# Designing a Three-Helix Minibinder Against a Glyoxalase Superfamily Enzyme

How does a small helical protein hold a surface that is greasy in one spot and charged in the next? That is the problem here. The target is a glyoxalase superfamily enzyme from Actinomycetes, possibly a 3-demethylubiquinone-9 3-methyltransferase, and the sequence shown may be only one domain of it. Its site offers the aromatic residues W106, W118 and Y142 and the nonpolar V126, V138 and M141. Among them sit three acids, E103, E123 and E135, and two bases, R131 and K139.

Target sequence: MQKIVTNIWYTDGAAQAAAEFYTSLFDDGRITGSIPFVEDAHGEPGTAMVVNFELAGQQFTGINGDDSAKHDHAMSLLVNCEGQDEIDRLWDAFLANGGKEIECGWIADKWGVNWQVWSTEAERYVGGPDRAGAERAVKAMYAMKKIDLQGLKDAYEGA

The binder is a minibinder of 64 residues. Its helices 1 and 3 make the contacts, while helix 2 stays off the target.

Starting binder sequence: MEKSKFQQVGNEIHDAVVELIDRGDDEKLTRIAREIINEHKDELSDGEIATLYNMFALLLRLWN

The two are predicted to dock like this:
Amino acid sequence: MQKIVTNIWYTDGAAQAAAEFYTSLFDDGRITGSIPFVEDAHGEPGTAMVVNFELAGQQFTGINGDDSAKHDHAMSLLVNCEGQDEIDRLWDAFLANGGKEIECGWIADKWGVNWQVWSTEAERYVGGPDRAGAERAVKAMYAMKKIDLQGLKDAYEGA
Amino acid sequence: MEKSKFQQVGNEIHDAVVELIDRGDDEKLTRIAREIINEHKDELSDGEIATLYNMFALLLRLWN
């Protein structure tokens, strides 16, 4: 077990569906186990209280809870994508699953968990050594919801 | 098409950051994003506000 494990709270019994969705997005994604409710209000065997899963080599626990806690923008999961194809794939998957676009690579998933679909390549433009180019790239970034690496590059180079 | 309020505020923050870096005004730099965001907070969602702060922190890291 890792020294730090991220716990994520879900309502309406959504932890299993969320874990299935997230694990479909990462090559090494897998559900590793579950712990059922001791007393199932519906009497259904296999109703999970806790769902354990792994994404990108990190351990997560999804907890089916009540409405006492809500996700907000104070915490997010940042994915360092490799290239535009991965950015597009993840962004489009979050959106197709009922996510909500925010800005600058931020997206909330169907369950309210906040993600940043990012790439360190963007930092070569918005933080590049040509100061005027970096300023143009930053302004281009503020106009984006999904990060467009070519758009940042074009702004940086003055195209 | 007109710039969204989010885009306008982001551009305003960045223009101010550039000017303050040029002046070497590190004290004002530490609070400028909050001051600008507070002027527009009623026009921005919580997600947009969080994004503005996160992008400001990123830009400070990259522009040093």

Every structure and every outcome below is a computational prediction; nothing was measured in the laboratory. Each mutant is compared with the running best, which changes only when a mutant is predicted to surpass it.

## 1. Positions 14 and 55

Problem: Take the starting binder and make two mutations, H to R at position 14 in helix 1 and M to P at position 55 in helix 3. Is complex formation with the target predicted to be favoured or disfavoured?

Solution: Strongly disfavoured, by prediction, so the starting binder remains the running best. There, H14 packs against the target's E135 and V138, and M55 against C104, M141 and Y142. The mutant's modelled pose is too uncertain to say what replaces these contacts. Proline commonly disrupts helices, which may contribute, but the two mutations are not separated.

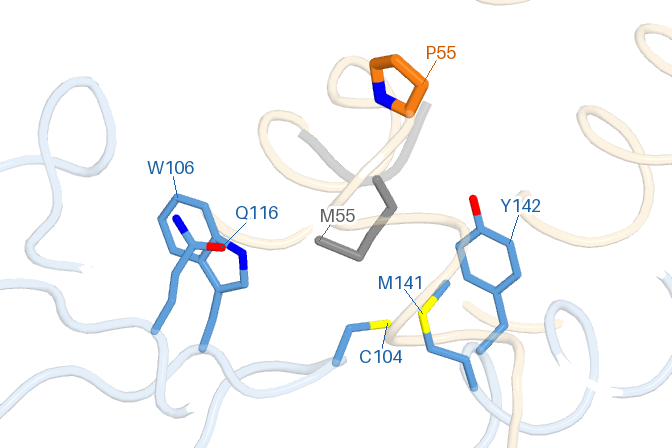
The mutation M to P at position 55, laid onto the earlier design's pose, with the old side chain gray, the new one orange and target residues C104, W106, Q116, M141 and Y142 blue. Here and below, any dashes link polar atoms that lie close in one sampled model; only those that persist from model to model count as bonds in the text.

## 2. Position 10

Problem: Claim: the mutant with G to V at position 10, in helix 1, is predicted to bind better than the running best. Agree or disagree?

Solution: Disagree; it is predicted to bind worse, and G10 stays. Glycine scarcely meets the target's Y142, whereas V10 packs on it. The neighbours rearrange: H14 gains hydrogen bonds to E135 and Y142 and packs on K139, but F6 and Q7 both leave Y142, and Q7 also leaves A143. Perhaps the bulkier valine takes room that F6 and Q7 were using.

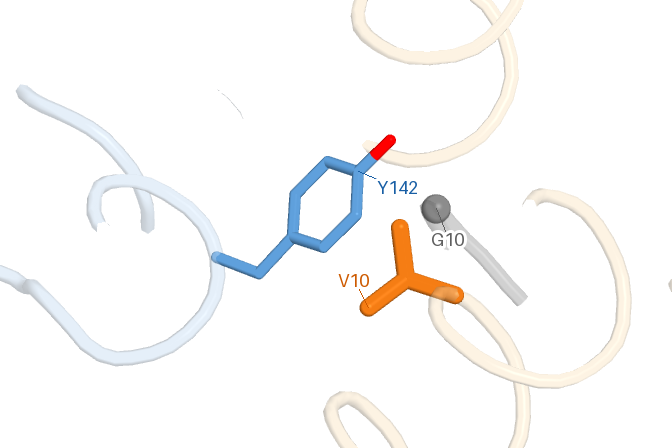
The mutation G to V at position 10, with target residue Y142.

## 3. Positions 14 and 27

Problem: Now try H to L at position 14, in helix 1, together with E to A at position 27, in helix 2. Does this mutant lose predicted affinity for the target?

Solution: No, it gains predicted affinity, and by a large margin. Both mutations carry forward. L14 keeps the packing of H14 on E135 and V138 and adds K139, while A27, like E27, has no steady contact with the target. Elsewhere L58 leaves E123 and L59 leaves Y142. A nonpolar side chain plausibly suits V138 better than histidine does, though the pair was tested together, so L14 cannot claim all the credit.

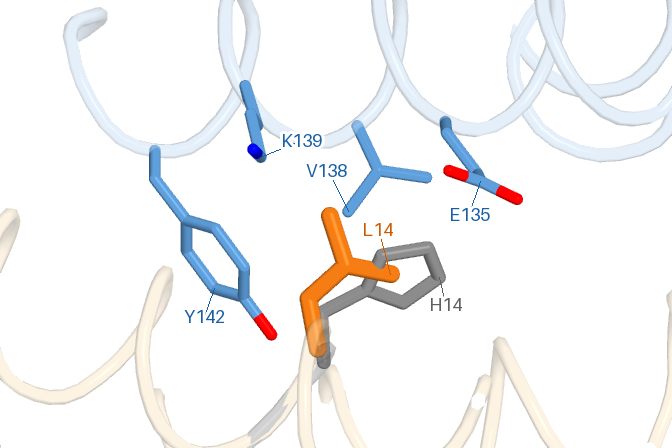
The mutation H to L at position 14, with target residues E135, V138, K139 and Y142.

## 4. Position 62

Problem: Near the end of helix 3, L becomes I at position 62. In which direction does predicted binding to the target change?

Solution: Downward: binding is predicted to deteriorate, and L62 is retained. Leucine packs on the target's E123, V126 and G127; isoleucine keeps V126 and G127 but loses E123. A new hydrogen bond from the backbone of G47 to H73 does not rescue the mutant. The two side chains are equally greasy and equal in size, so the difference in branching may be what matters.

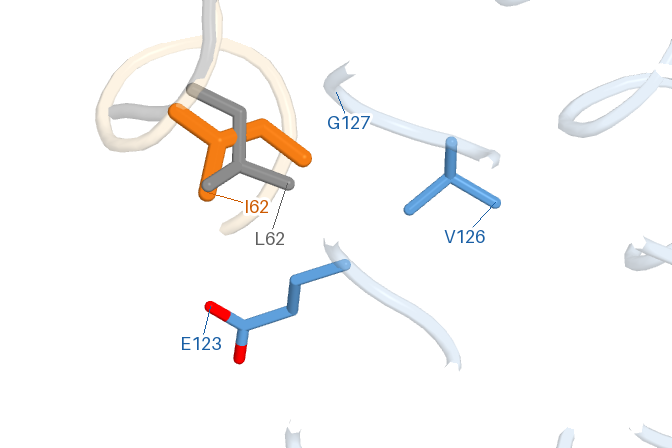
The mutation L to I at position 62, with target residues E123, V126 and G127.

## 5. Positions 46 and 51

Problem: Two mutations fall in helix 3: D to Q at position 46 and T to K at position 51. Does the mutant show enhanced predicted affinity over the running best?

Solution: No, diminished, and neither mutation is kept. Residue 46 hardly meets H73 before or after. At position 51, threonine packs on E103, C104 and W106; lysine holds W106, picks up I102, and gives up E103 and C104. One might have hoped that a positive charge would seek out the acid E103, but no such salt bridge appears. A long charged chain may simply fit poorly beside C104 and W106, with the caveat that D46Q came along.

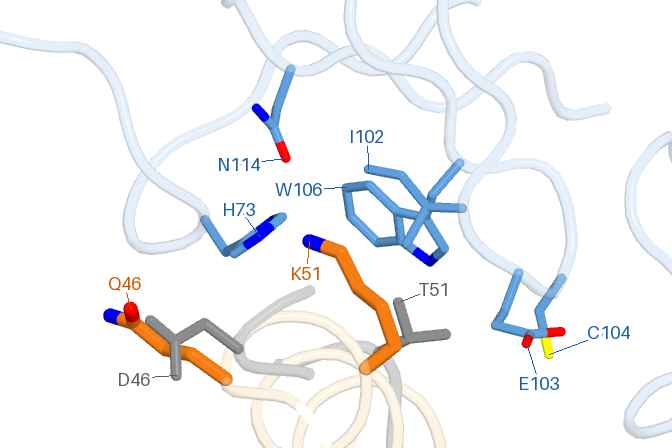
The mutations T to K at position 51 and D to Q at position 46, with target residues H73, I102, E103, C104, W106 and N114.

## 6. Position 51

Problem: Return to position 51 in helix 3, this time with T to V alone. Would one anticipate this mutant to bind the target less well than the running best?

Solution: No; better binding is predicted, and V51 joins the running best. The contacts are the same by name: V51 packs on E103, C104 and W106, just as T51 does. What changes is polarity. Valine is close to threonine in size but has no hydroxyl group, and that probably suits the nonpolar side of this patch.

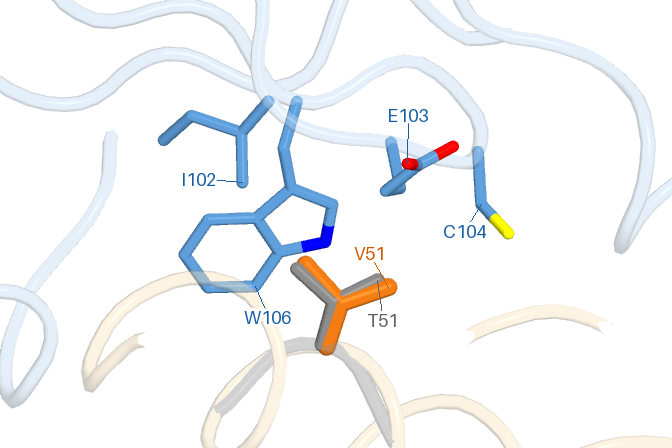
The mutation T to V at position 51, with target residues I102, E103, C104 and W106.

## 7. Positions 11 and 48

Problem: Consider N to D at position 11 in helix 1, with E to D at position 48 in helix 3. Is complex formation predicted to be favoured or disfavoured?

Solution: Neither; predicted formation is about unchanged, and the running best stands without these mutations. D11 packs on the target's K139 as N11 does, and D48 leaves a negative charge near the acid E103, as E48 does. Shortening the acid at position 48 does not remove the like charge, so an unchanged result is unsurprising.

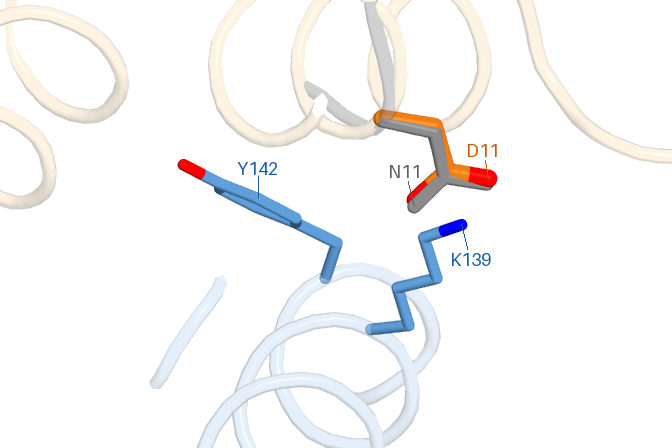
The mutation N to D at position 11, with target residues K139 and Y142.

## 8. Positions 54 and 59

Problem: Claim: the mutant with N to I at position 54 and L to Q at position 59, both in helix 3, is predicted to be a better binder than the running best. Agree or disagree?

Solution: Disagree; it is predicted to bind far worse, and both mutations are dropped. I54 still packs on W106, as N54 does. L59 packs on V138, but Q59 loses that contact and only grazes Y142. M55 gains W118, while N11 lets go of K139. Placing a polar side chain where a greasy one met V138 is a likely part of the cost, though the pair is not separated.

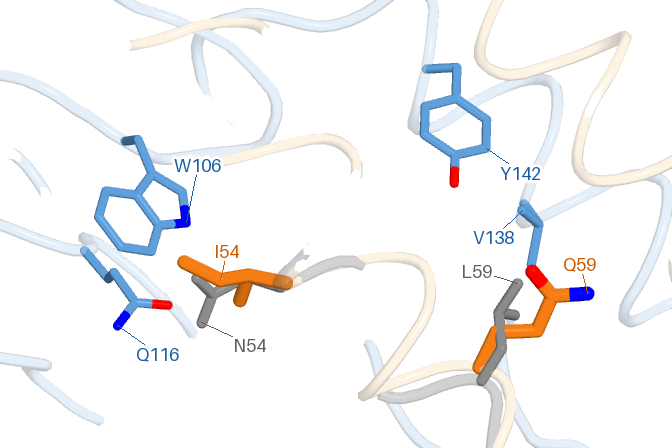
The mutations N to I at position 54 and L to Q at position 59, with target residues W106, Q116, V138 and Y142.

## 9. Positions 14 and 62

Problem: Trim two leucines: L to A at position 14 in helix 1, and L to G at position 62 in helix 3. Does the mutant lose predicted affinity for the target?

Solution: Yes, a great deal of affinity is predicted to be lost, and both leucines stay. L14 packs on E135, V138 and K139; A14 makes only faint contact with them. L62 packs on E123, V126 and G127; G62 retains a trace of G127. In addition, D15 comes near the like-charged E135, and W63 exchanges R131 for V138. Lost side-chain bulk is the natural suspect, but the share owed to each position is unknown.

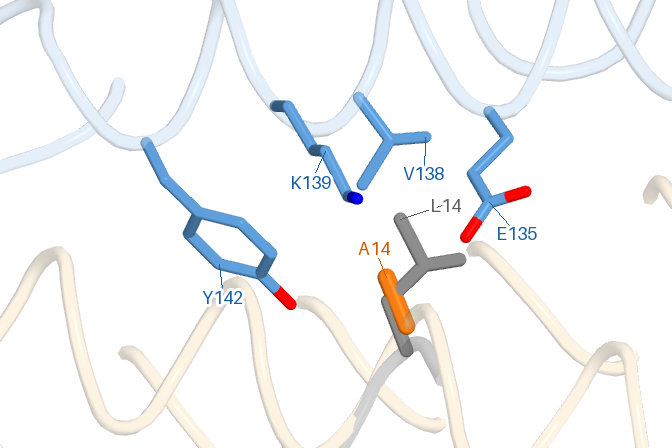
The mutation L to A at position 14, with target residues E135, V138, K139 and Y142.

## 10. Positions 51 and 61

Problem: In helix 3, V becomes R at position 51 and R becomes N at position 61. In which direction does predicted binding change?

Solution: Sharply downward, so V51 and R61 remain. R51 does form a salt bridge with the target's E103, and it packs on I102 and W106, but the packing on C104 is gone. Meanwhile N61 loses the salt bridge that R61 makes with E123. The new ion pair evidently does not make up for the combined losses; which mutation costs more cannot be told.

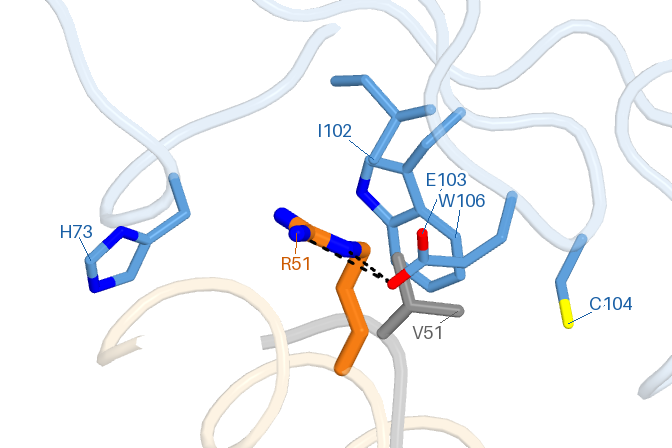
The mutation V to R at position 51, with target residues H73, I102, E103, C104 and W106.

## 11. Positions 10 and 18

Problem: Enlarge two side chains in helix 1: G to M at position 10 and V to F at position 18. Does the mutant show enhanced predicted affinity over the running best?

Solution: No, greatly diminished, and neither is adopted. Both new side chains find partners: M10 packs on Y142, and F18 adds R131 to the E135 contact of V18. Yet N11 moves from K139 to Y142, D15 trades its salt bridge with K139 for a place near the like-charged E135, and M55 leaves Y142. The added bulk may disturb more than it gains.

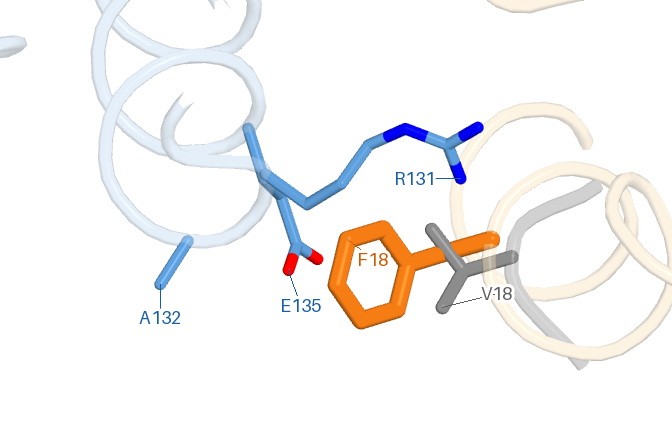
The mutation V to F at position 18, with target residues R131, A132 and E135.

## 12. Positions 15 and 52

Problem: Pair D to E at position 15, in helix 1, with L to W at position 52, in helix 3. Would one anticipate this mutant to bind the target less well than the running best?

Solution: Yes, much weaker binding is predicted, and D15 and L52 are kept. D15 has a salt bridge with K139; E15 carries the same charge on a longer chain but holds no steady contact. L52 only brushes Y142, whereas W52 packs on it, and M55 loses that same residue. The large tryptophan may be displacing M55, though E15 shares the blame in unknown measure.

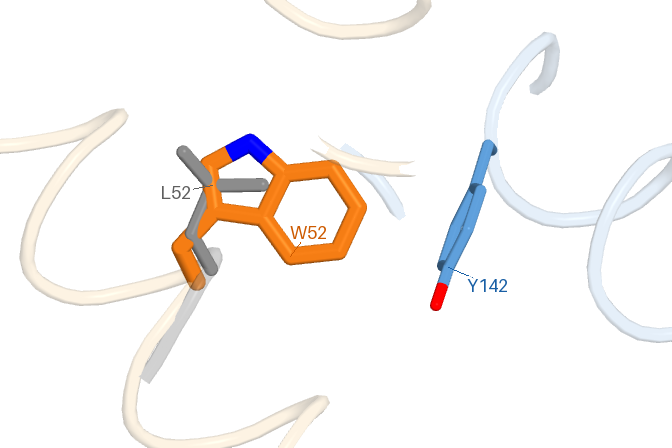
The mutation L to W at position 52, with target residue Y142.

## 13. Position 62

Problem: Position 62 in helix 3 returns, with L to D as the only mutation. Is complex formation predicted to be favoured or disfavoured?

Solution: Disfavoured, by prediction, and L62 stays. Aspartate packs only on G127, losing V126, and its negative charge sits close to the target's E123. D15 also comes near E135, and N11 drops K139. Like charges repel, so an acid beside E123 is a reasonable explanation, together with the loss of a greasy side chain.

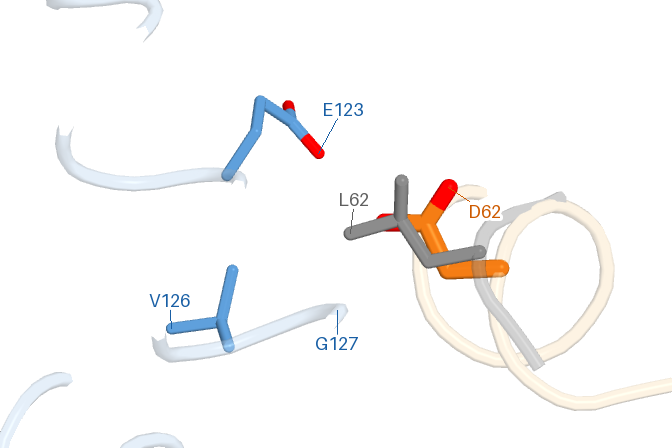
The mutation L to D at position 62, with target residues E123, V126 and G127.

## 14. Positions 39 and 48

Problem: Claim: the mutant with E to K at position 39 in helix 2 and E to Q at position 48 in helix 3 is predicted to be a better binder than the running best. Agree or disagree?

Solution: Agree, it is predicted to bind better, and both mutations carry forward. E48 holds a negative charge near E103; Q48 instead makes a hydrogen bond to E103 and packs on it. Removing that like charge is the likely benefit. K39, like E39, has no steady contact, but its contribution was not tested separately. The gain comes even though D15 swaps its salt bridge with K139 for a position near E135, and N11 leaves K139.

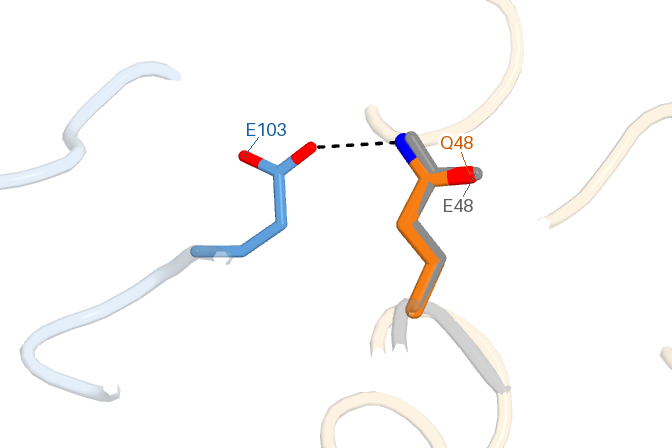
The mutation E to Q at position 48, with target residue E103.

## 15. Position 62

Problem: Cut the side chain at position 62 in helix 3 from L to A. Does this mutant lose predicted affinity for the target?

Solution: Yes, affinity is predicted to be lost, and L62 remains. A62 merely grazes G127, having lost E123 and V126. Several contacts improve elsewhere: D15 recovers its salt bridge with K139 and moves off E135, N11 packs on K139, and L58 reaches E123. These do not compensate, which suggests that the bulk of leucine is worth a good deal here.

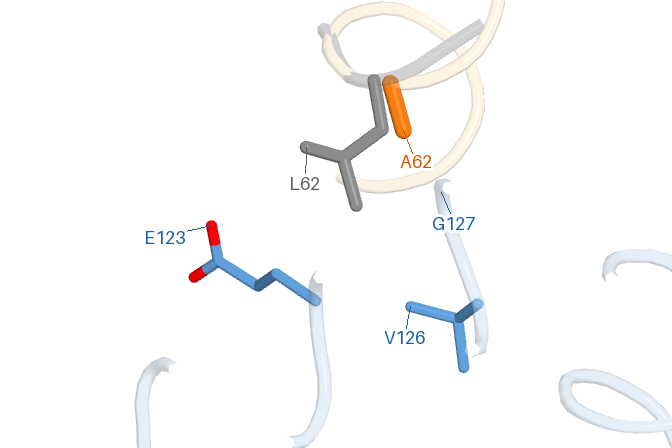
The mutation L to A at position 62, with target residues E123, V126 and G127.

## 16. Positions 6 and 59

Problem: Exchange F for L at position 6, in helix 1, and L for F at position 59, in helix 3. In which direction does predicted binding change?

Solution: Downward, so F6 and L59 stay. F6 packs on E103, C104 and Y142; L6 loses C104. F59 packs on V138 just as L59 does. S4 gains a hydrogen bond to E103, and both N11 and D15 re-engage K139, but Q48 and V51 cease to pack on E103. The smaller, non-aromatic L6 may fill its place less well, though the two mutations are not separated.

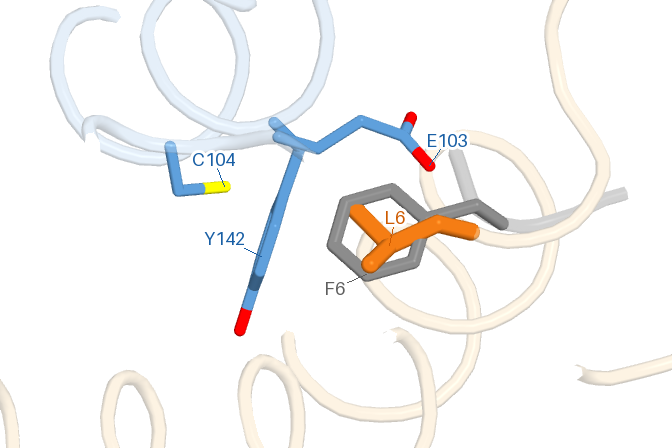
The mutation F to L at position 6, with target residues E103, C104 and Y142.

## 17. Position 63

Problem: Near the end of helix 3, W becomes M at position 63. Does the mutant show enhanced predicted affinity over the running best?

Solution: No, diminished, and W63 is retained. The tryptophan side chain hydrogen-bonds to the backbone of V126 and packs on R131, A134 and E135, while the residue's own backbone hydrogen-bonds to R131. M63 keeps only light contact with R131 and E135. N11 and D15 re-engage K139, yet Q7 leaves Y142. Methionine is greasy but smaller, and its side chain cannot replace tryptophan's hydrogen bond.

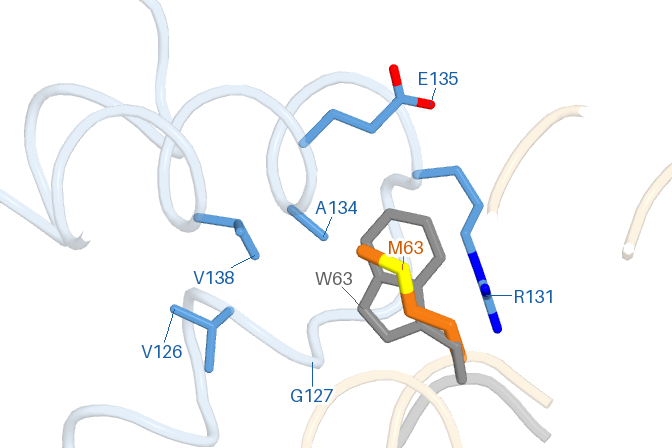
The mutation W to M at position 63, with target residues V126, G127, R131, A134, E135 and V138.

## 18. Position 62

Problem: Finally for position 62 in helix 3, L becomes Y. Would one anticipate this mutant to bind the target less well than the running best?

Solution: Yes, weaker binding is predicted, and L62 holds its place. On contacts alone this is puzzling: Y62 packs on E123, V126 and G127 as leucine does, and adds a hydrogen bond to E123. D15 and N11 also re-engage K139. Against that, R61 loses its salt bridge with E123. That loss may matter, but the contacts do not fully explain the result.

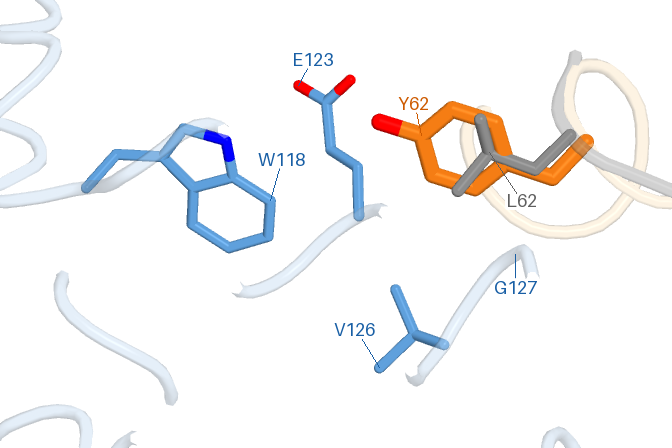
The mutation L to Y at position 62, with target residues W118, E123, V126 and G127.

## The overall best

The overall best is the mutant that brought in K39 and Q48, on top of L14, A27 and V51. It is predicted to bind far better than the starting design.

Final binder sequence: MEKSKFQQVGNEILDAVVELIDRGDDAKLTRIAREIINKHKDELSDGQIAVLYNMFALLLRLWN

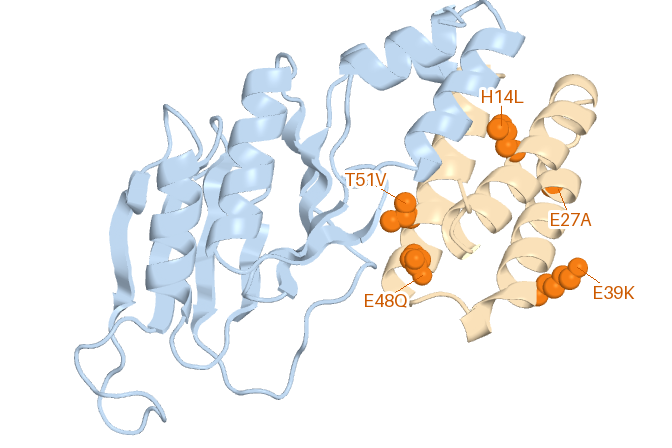
The whole final complex, with the target pale blue, the binder pale orange, and the side chains that differ from the start as orange spheres.

## What this target wants from a binder

The predictions favor a greasy core with polar groups placed carefully around it. Position 62 gives the firmest lesson: leucine outranks isoleucine, aspartate, alanine and tyrosine, each tested alone, beside E123, V126 and G127. Position 63 favors tryptophan over methionine, next to V126 and R131. Position 51 favors a compact nonpolar side chain against C104 and W106; valine beats threonine, while lysine and arginine fare worse in mixed company.

Other lessons carry more doubt, because mutations came together. Leucine at position 14, facing V138, looks valuable, as do phenylalanine at position 6 and leucine at position 59. Glutamine at position 48 appears to suit E103 better than an acid does.

What should be avoided? The predictions speak against an acid at position 62 near E123, and against added bulk at position 10, where valine alone weakens binding. They also warn against buying a salt bridge at the expense of packing: arginine at position 51 gains one with E103 and still fares badly, and mutants that restore the D15 pairing with K139 do not recover what they lose elsewhere.